Side-chain changes in a minibinder against a DUF2190 family protein

A leucine sits in a loop of our target, a DUF2190 family protein, with several side chains of a 73-residue helical minibinder gathered around it. Its neighbours along the loop include alanines, a lysine and a threonine. What should a binder offer such a surface?

The target sequence: MKTKISSGEVIDFTAPAGGTVSGTGVLLGTDLFLIPVTSNVAGDTVSGHANGVFDHVAEGAGSGQAFAVGDPVYWDATNKRITKTTTSNTKVGVAVAAKLTAATTVRFRIKQPA

The starting binder: MSFEELRADLRSIIEALLRVGRLSREEVENYYEFFRDVREQIREAGYSSSEYREAMALLARARRLVRERARAQ

This is the structural model for those sequences.
Amino acid sequence: MKTKISSGEVIDFTAPAGGTVSGTGVLLGTDLFLIPVTSNVAGDTVSGHANGVFDHVAEGAGSGQAFAVGDPVYWDATNKRITKTTTSNTKVGVAVAAKLTAATTVRFRIKQPA
Amino acid sequence: MSFEELRADLRSIIEALLRVGRLSREEVENYYEFFRDVREQIREAGYSSSEYREAMALLARARRLVRERARAQ
């Protein structure tokens, strides 16, 4: 087959304004969420994971930040963290382990927004 | 973590578990790891005797719900 370029599990992209931090999510446009492999400056070509299970920095204060397994997770681009807060945030996956509000990381599986 | 926050979080997880019919083996394993961690947090939190009792009761209820959903095959 000549139409398939790759599995799509890792995608090369141009690092956006502010660059990338390895392991910290990046939402490109509205619909492509990636976990960069490396930390790079804006304009660099970077590889990012588009699929898989990751431990990621998550909102760990306030109220209502406990996750059950299977709960949707959202990307807070302002604070660069996973959150349960839906307002102004894009759904980027589901929790695969439970988390109390005070915990600052969550284990989640990427599910692309679109 | 304050007792009030822990209670609210465990109740939220219990509500989520009540809406689930069954859990896969992997989901159950993840919950048991979580319960072990929460139990240790409760033991270290310095709660009053009544707070400790309620926290452990909520944790036990969540654990029972997971066990039931593992057996609903």
């Amino acid at each position: 087959m000549k139409t398939k370029i790759s599995s799509g599990e890792v995608i090369d992209f141009t690092a956006p304004a502010g660059g990338t931090v390895s392991g910290t999510g990046v939402l490109l446009g509205t619909d492509l969420f990636l976990i960069p492999v490396t930390s790079n400056v804006a304009g660099d070509t970077v590889s990012g994971h588009a699929n898989g299970v990751f431990d990621h920095v998550a909102e760990g204060a306030g109220s209502g930040q406990a996750f059950a397994v299977g709960d949707p997770v959202y990307w807070d681009a302002t604070n660069k963290r996973i959150t349960k807060t839906t307002t102004s945030n894009t759904k980027v996956g589901v929790a695969v382990a439970a988390k109390l509000t005070a915990a600052t990381t969550v284990r989640f599986r990427i599910k692309q927004p679109a | 973590m304050s007792f009030e926050e822990l209670r609210a979080d465990l109740r939220s997880i219990i509500e989520a578990l009540l809406r689930v019919g069954r859990l896969s083996r992997e989901e159950v394993e993840n919950y048991y790891e979580f319960f072990r961690d929460v139990r240790e947090q409760i033991r270290e939190a310095g709660y009053s005797s009544s707070e400790y009792r309620e926290a452990m009761a909520l944790l036990a209820r969540a654990r029972r719900l997971v066990r039931e959903r593992a057996r609903a095959q």

Every structure and binding effect here is computed, and none is measured. Each trial alters the current lead, the best design so far, and is compared with it.

Trial 1 makes the change D9->P in the binder's first helix. The aspartate lies against target A66, L100 and T101, and hydrogen-bonds to the backbone and side chain of T101. Would proline leave the binder holding the target any differently?

Result: Yes, far more weakly, by prediction. The variant finds no reliable placement on the target. Proline cannot supply those hydrogen bonds and tends to disrupt helices, and either could account for the loss.

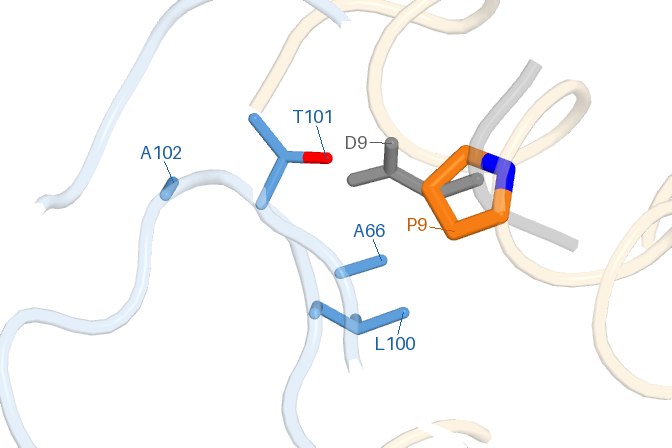
Binder D9->P near target A66, L100, T101 and A102, with the old side chain gray, the new one orange and target residues blue. Throughout, dashed lines are the polar contacts of just the one model drawn; a bond that most other predictions lack is treated as absent in the text.

Trial 2 makes N30->S in the binder's second helix. The asparagine hydrogen-bonds to the backbone of target V96 and rests on A97. Does predicted binding go up, go down or stay flat?

Result: Up, by a large margin. Serine keeps the bond to V96 and gives up the contact with A97. Perhaps the shorter side chain makes that bond with less crowding. This variant becomes the current lead.

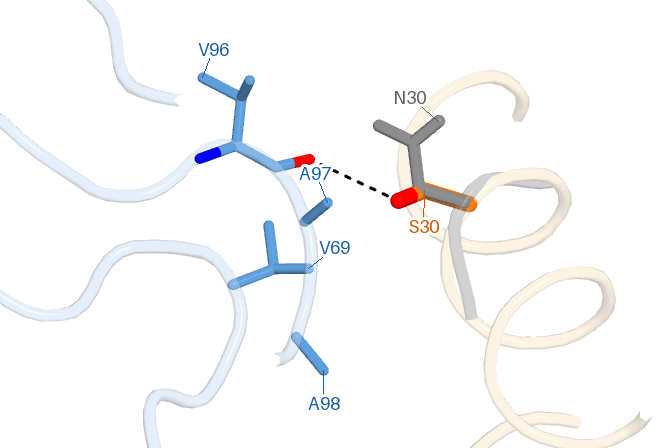
Binder N30->S beside target V69, V96, A97 and A98.

Trial 3 makes E5->I in the first helix, where the binder's glutamate leans on target T101. Would this be a gain or a loss for binding?

Result: A predicted gain. Isoleucine meets the same threonine, so the difference probably lies in the kind of contact: a branched hydrocarbon suits threonine's methyl group and brings no charge that needs water. The current lead now carries N30->S and E5->I.

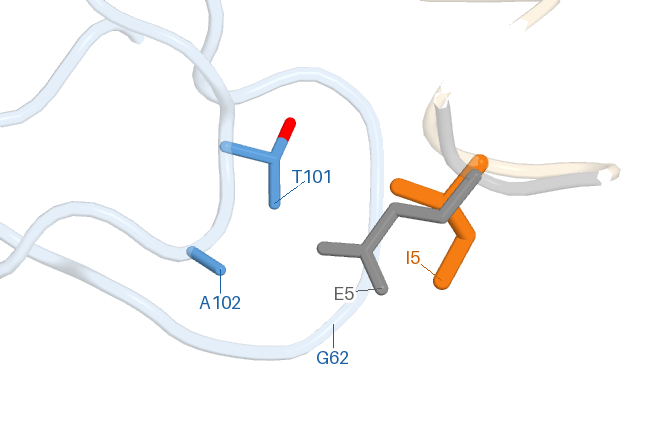
Binder E5->I with target G62, T101 and A102.

Trial 4 combines M1->L and A16->L. Binder M1, in the loop that begins the chain, touches target L100 and A102, while A16 in the first helix only grazes target A68. Would this variant outcompete the current lead?

Result: No, it is predicted to lose by a wide margin. Binder L16 settles against A68, but L1 has no lasting contact with the target. Losing methionine's reach may hurt, as may the added bulk at position 16; the pair cannot tell us which.

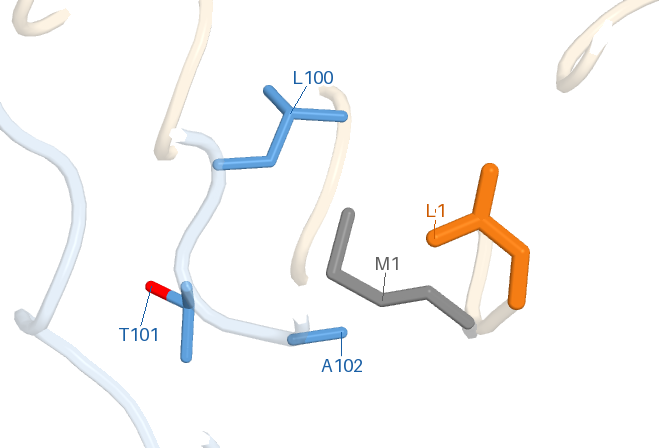
Binder M1->L near target L100, T101 and A102.

Trial 5 pairs E27->A with E40->R, both in the second helix. Binder E27 rests on target V69, and E40 has no consistent contact with the target. Is this version a better binder than the current lead?

Result: Yes, it is predicted to be better. A27 only brushes V69, and R40 has no regular partner on the target either, so no new contact explains the gain. Removing a charge beside a nonpolar valine could help, as could a steadier helix, but neither change can claim the credit alone. Both are carried forward.

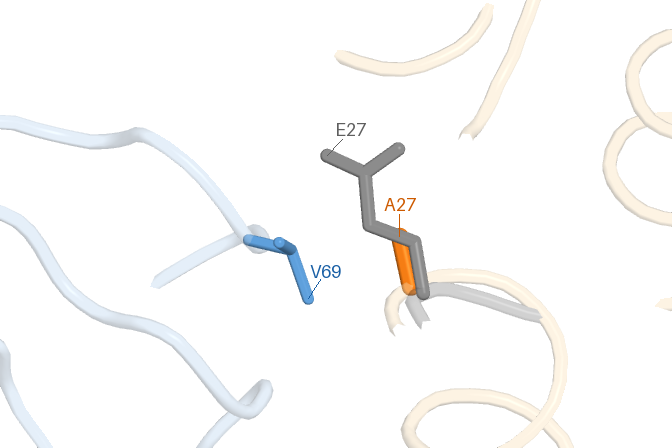
Binder E27->A beside target V69.

Trial 6 makes Q41->Y in the second helix, where the binder's glutamine just reaches target L100. Would tyrosine make the binder hold on any differently?

Result: No, computed binding is essentially unchanged. The tyrosine makes no sustained contact, although binder M1 now also touches target T101. Position 41 seems too peripheral for a ring to help, and the current lead stays.

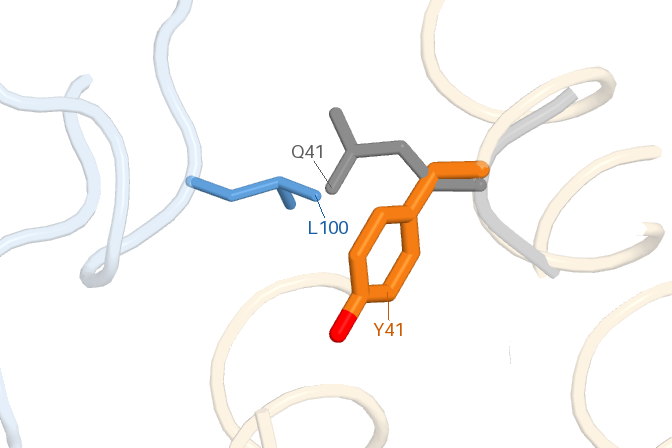
Binder Q41->Y with target L100.

Trial 7 makes Y31->F in the second helix. The binder's tyrosine lies against target V69 and A98 and hydrogen-bonds to the backbone of V69. Up, down or flat: where does predicted binding go?

Result: Down, and steeply. Phenylalanine still touches V69 and A98 and adds target A68, but the hydrogen bond is gone. Since the side chains differ only by a hydroxyl, that bond is the likely cause, and the extra nonpolar contact does not appear to replace it.

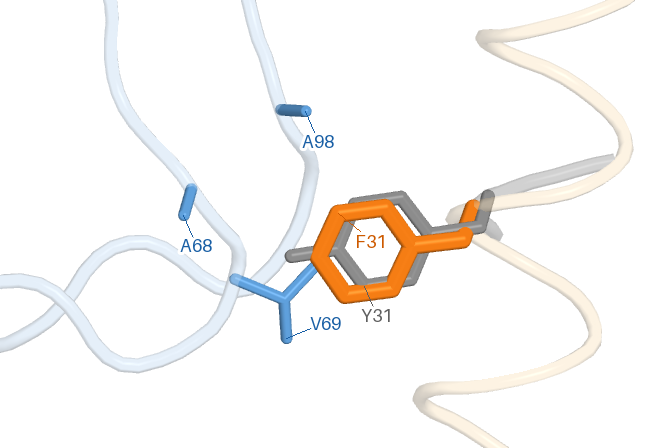
Binder Y31->F among target A68, V69 and A98.

Trial 8 makes I5->H, replacing the binder isoleucine that sits against target T101. Should we expect a gain or a loss?

Result: A predicted loss. Histidine leaves T101 and only skims target G62. A flat, polar ring probably fits against the threonine less well than a branched aliphatic group does.

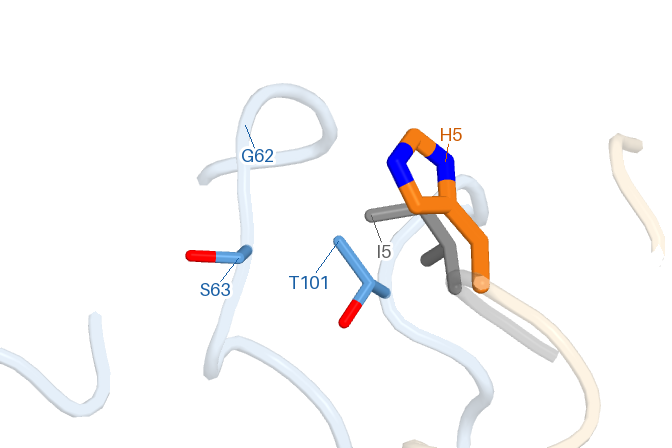
Binder I5->H near target G62, S63 and T101.

Trial 9 combines D9->L and F34->L. Binder D9 hydrogen-bonds to target T101 and also touches A66 and L100, while binder F34, in the second helix, covers target A98, K99 and L100. Would this variant beat the current lead to the target?

Result: No, it is expected to lose heavily. No dependable bound arrangement emerges, so there are no new contacts to read. Leucine offers neither aspartate's hydrogen bonding nor phenylalanine's broad face, and either shortfall could contribute.

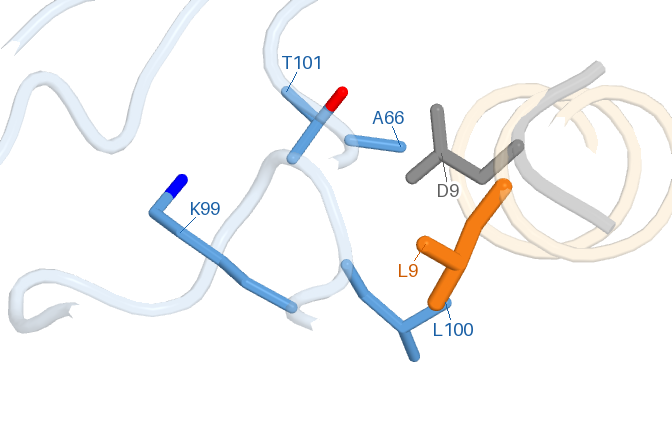
Binder D9->L, with the variant laid onto the earlier design's pose, near target A66, K99, L100 and T101.

Trial 10 makes F34->I, exchanging the binder ring that spans target A98, K99 and L100. Does isoleucine make a better binder than the current lead?

Result: No, a far poorer one, as modelled. I34 reaches A98 and L100 but misses K99. Elsewhere, binder M1 loses target L100 and A102, and binder L6 loses L100. Binder A27 closes on target V69, and binder S30 gains contact with target A97 and a hydrogen bond to the backbone of A98. The ring may be what seats the binder so that both helices engage.

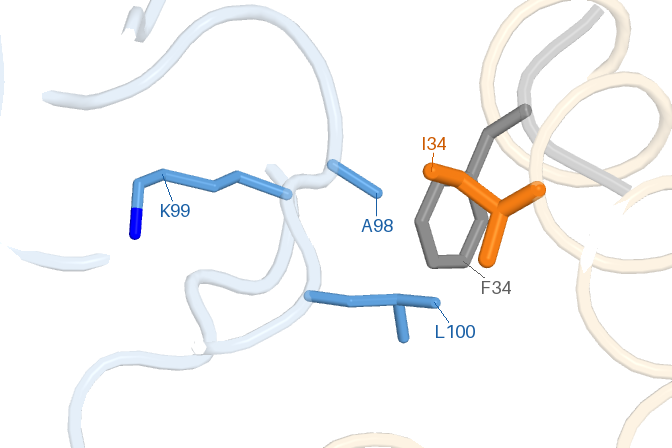
Binder F34->I against target A98, K99 and L100.

Trial 11 makes I5->V, shortening the binder side chain that meets target T101. Would the target be bound any differently?

Result: No, the prediction is about the same. Valine keeps the contact with T101, which suggests that a small branched hydrocarbon is enough here. The current lead keeps its isoleucine.

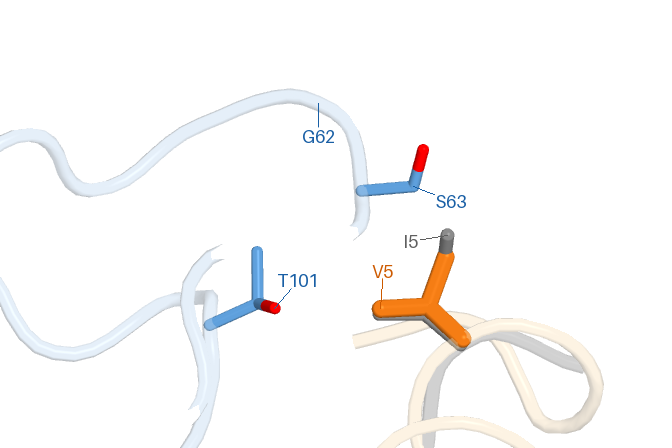
Binder I5->V with target G62, S63 and T101.

Trial 12 joins I5->V to L10->Q, both in the first helix. Binder I5 rests on target T101, and binder L10 lightly touches target L100. Does computed binding rise, fall or hold level?

Result: It falls a long way. The binder shifts on the target, and neither V5 nor Q10 holds a stable contact with it. Because I5->V alone makes little difference, suspicion falls on L10->Q, by itself or in combination. The leucine may support the binder's own hydrophobic packing, a job that polar glutamine would do poorly.

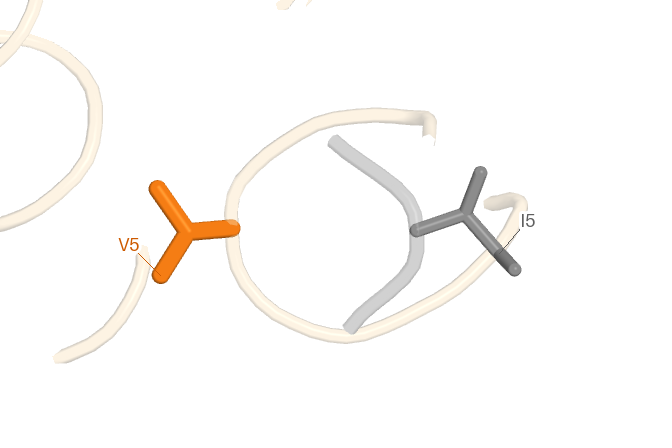
Binder I5->V, with the old binder laid onto the new pose and no target residue close enough to draw.

Trial 13 makes D9->H, at the binder aspartate that nestles against target A66, L100 and T101 and hydrogen-bonds to the threonine. Is histidine a gain or a loss?

Result: A large predicted loss. The binder cannot be placed on the target with any certainty. Histidine can form hydrogen bonds, so polarity alone seems insufficient. A compact carboxylate is probably what lets this position accept bonds from the threonine's backbone and hydroxyl together.

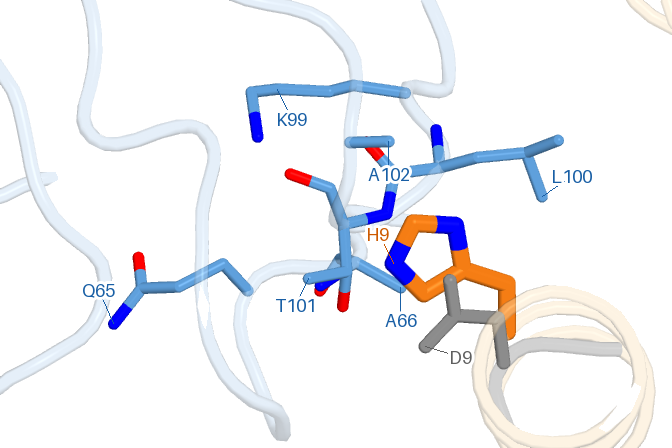
Binder D9->H, with the variant laid onto the earlier design's pose, near target Q65, A66, K99, L100, T101 and A102.

Trial 14 combines I13->M and Y31->E. Binder I13, in the first helix, makes glancing contact with target F67, K99 and L100. Binder Y31 lies on target V69 and A98 and bonds to the V69 backbone. Would this variant win a competition with the current lead?

Result: No, it is predicted to fall far behind, and its position on the target is unresolved. Glutamate lacks tyrosine's ring and donor hydroxyl, which fits the earlier loss at position 31, but the methionine may share the blame.

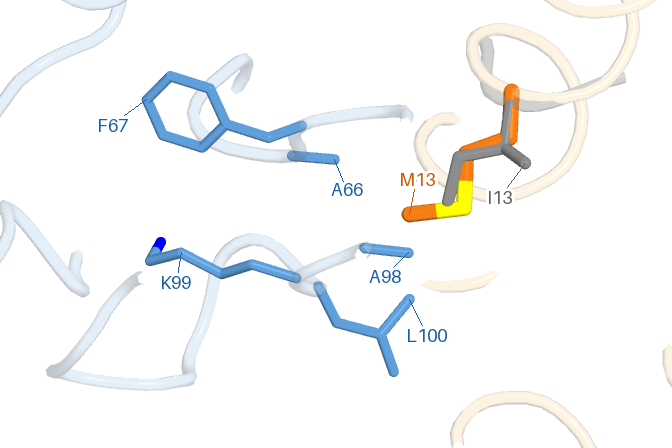
Binder I13->M near target A66, F67, A98, K99 and L100.

Trial 15 makes F34->M, where the binder's phenylalanine lies across target A98, K99 and L100. Is the methionine version the better binder?

Result: No, it is computed to be much poorer. Methionine touches the same target residues, and binder I13, A27 and S30 pick up target A68, V69 and A97, respectively. Yet binder M1 loses target A102, L6 loses L100, and S30 loses its bond to the V96 backbone. As with isoleucine, contacts rearrange well beyond the change, suggesting that the rigid ring organises the interface.

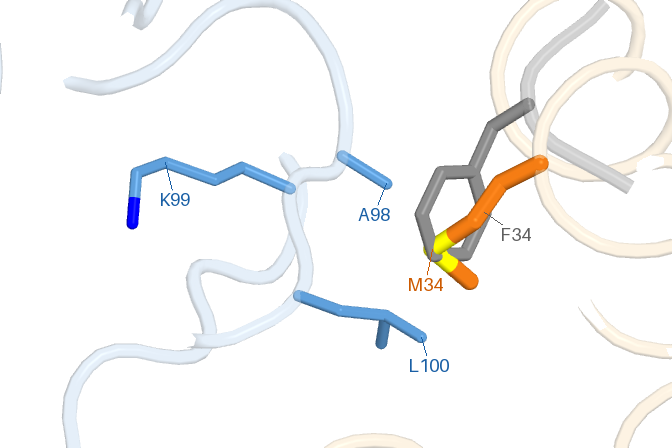
Binder F34->M against target A98, K99 and L100.

Trial 16 makes A27->F in the second helix, where the binder's alanine scarcely reaches target V69. Would phenylalanine alter how strongly the target is held?

Result: No, predicted binding is about level. The ring lies against target V69 and V96, but binder S30 loses its hydrogen bond to the V96 backbone. These effects may cancel, and the current lead keeps alanine.

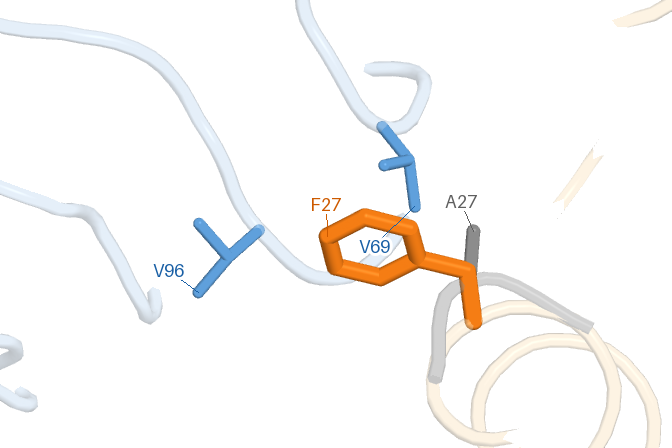
Binder A27->F beside target V69 and V96.

Trial 17 makes Q41->F, at the binder glutamine that grazes target L100. Is the expected effect on binding up, down or flat?

Result: Flat. Like tyrosine, phenylalanine finds no persistent contact with the target, again suggesting that position 41 lies at the margin of the site. The change is not kept.

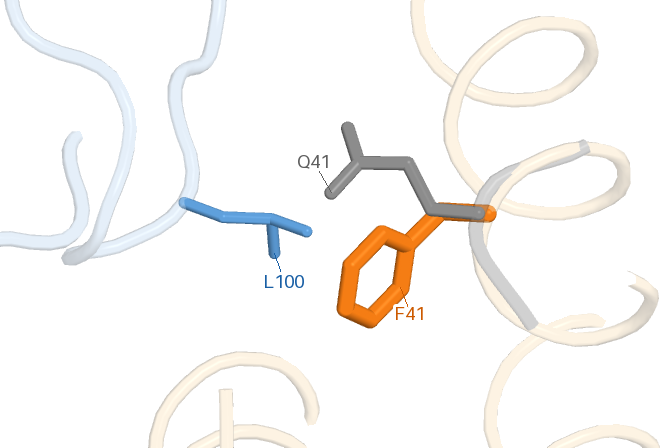
Binder Q41->F with target L100.

The best design overall is the one from trial 5, carrying E5->I, E27->A, N30->S and E40->R. It is predicted to bind far better than the starting design, and its interface is modelled with confidence.

Its sequence: MSFEILRADLRSIIEALLRVGRLSREAVESYYEFFRDVRRQIREAGYSSSEYREAMALLARARRLVRERARAQ

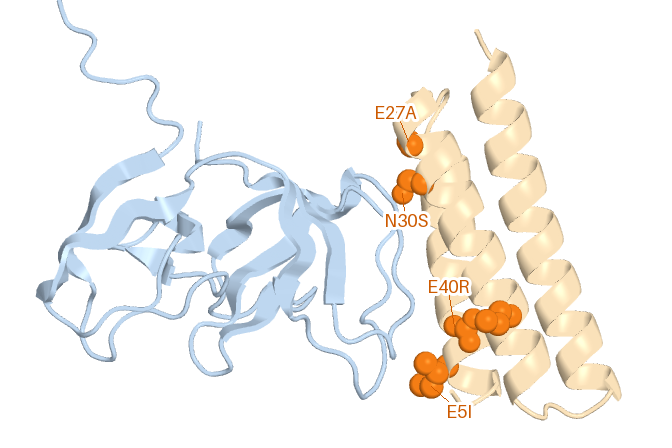
The whole final complex, with the target pale blue, the binder pale orange and the side chains that differ from the start as orange spheres.

So what does this target want from a binder? Its site is made of loops, and the predictions favor well-placed hydrogen bonds to their exposed backbone. That means aspartate at binder position 9 for target T101, serine over asparagine at 30 for target V96, and tyrosine at 31, hydroxyl included, for target V69.

The predictions also favor nonpolar cover around target L100. Binder F34 supplies it together with M1, L6 and V38, though L6 and V38 are never varied and M1 is changed only in a pair. Position 5 does best with isoleucine or valine against target T101, and position 10 is probably best left as leucine. Alanine at 27 and arginine at 40 are favored together, while an aromatic ring at 27 or 41 brings no computed benefit.

The changes to avoid, by these predictions, are replacing the binder's aspartate at 9, removing the hydroxyl at 31, trading the ring at 34 for a non-aromatic side chain, and putting glutamate or histidine at 5.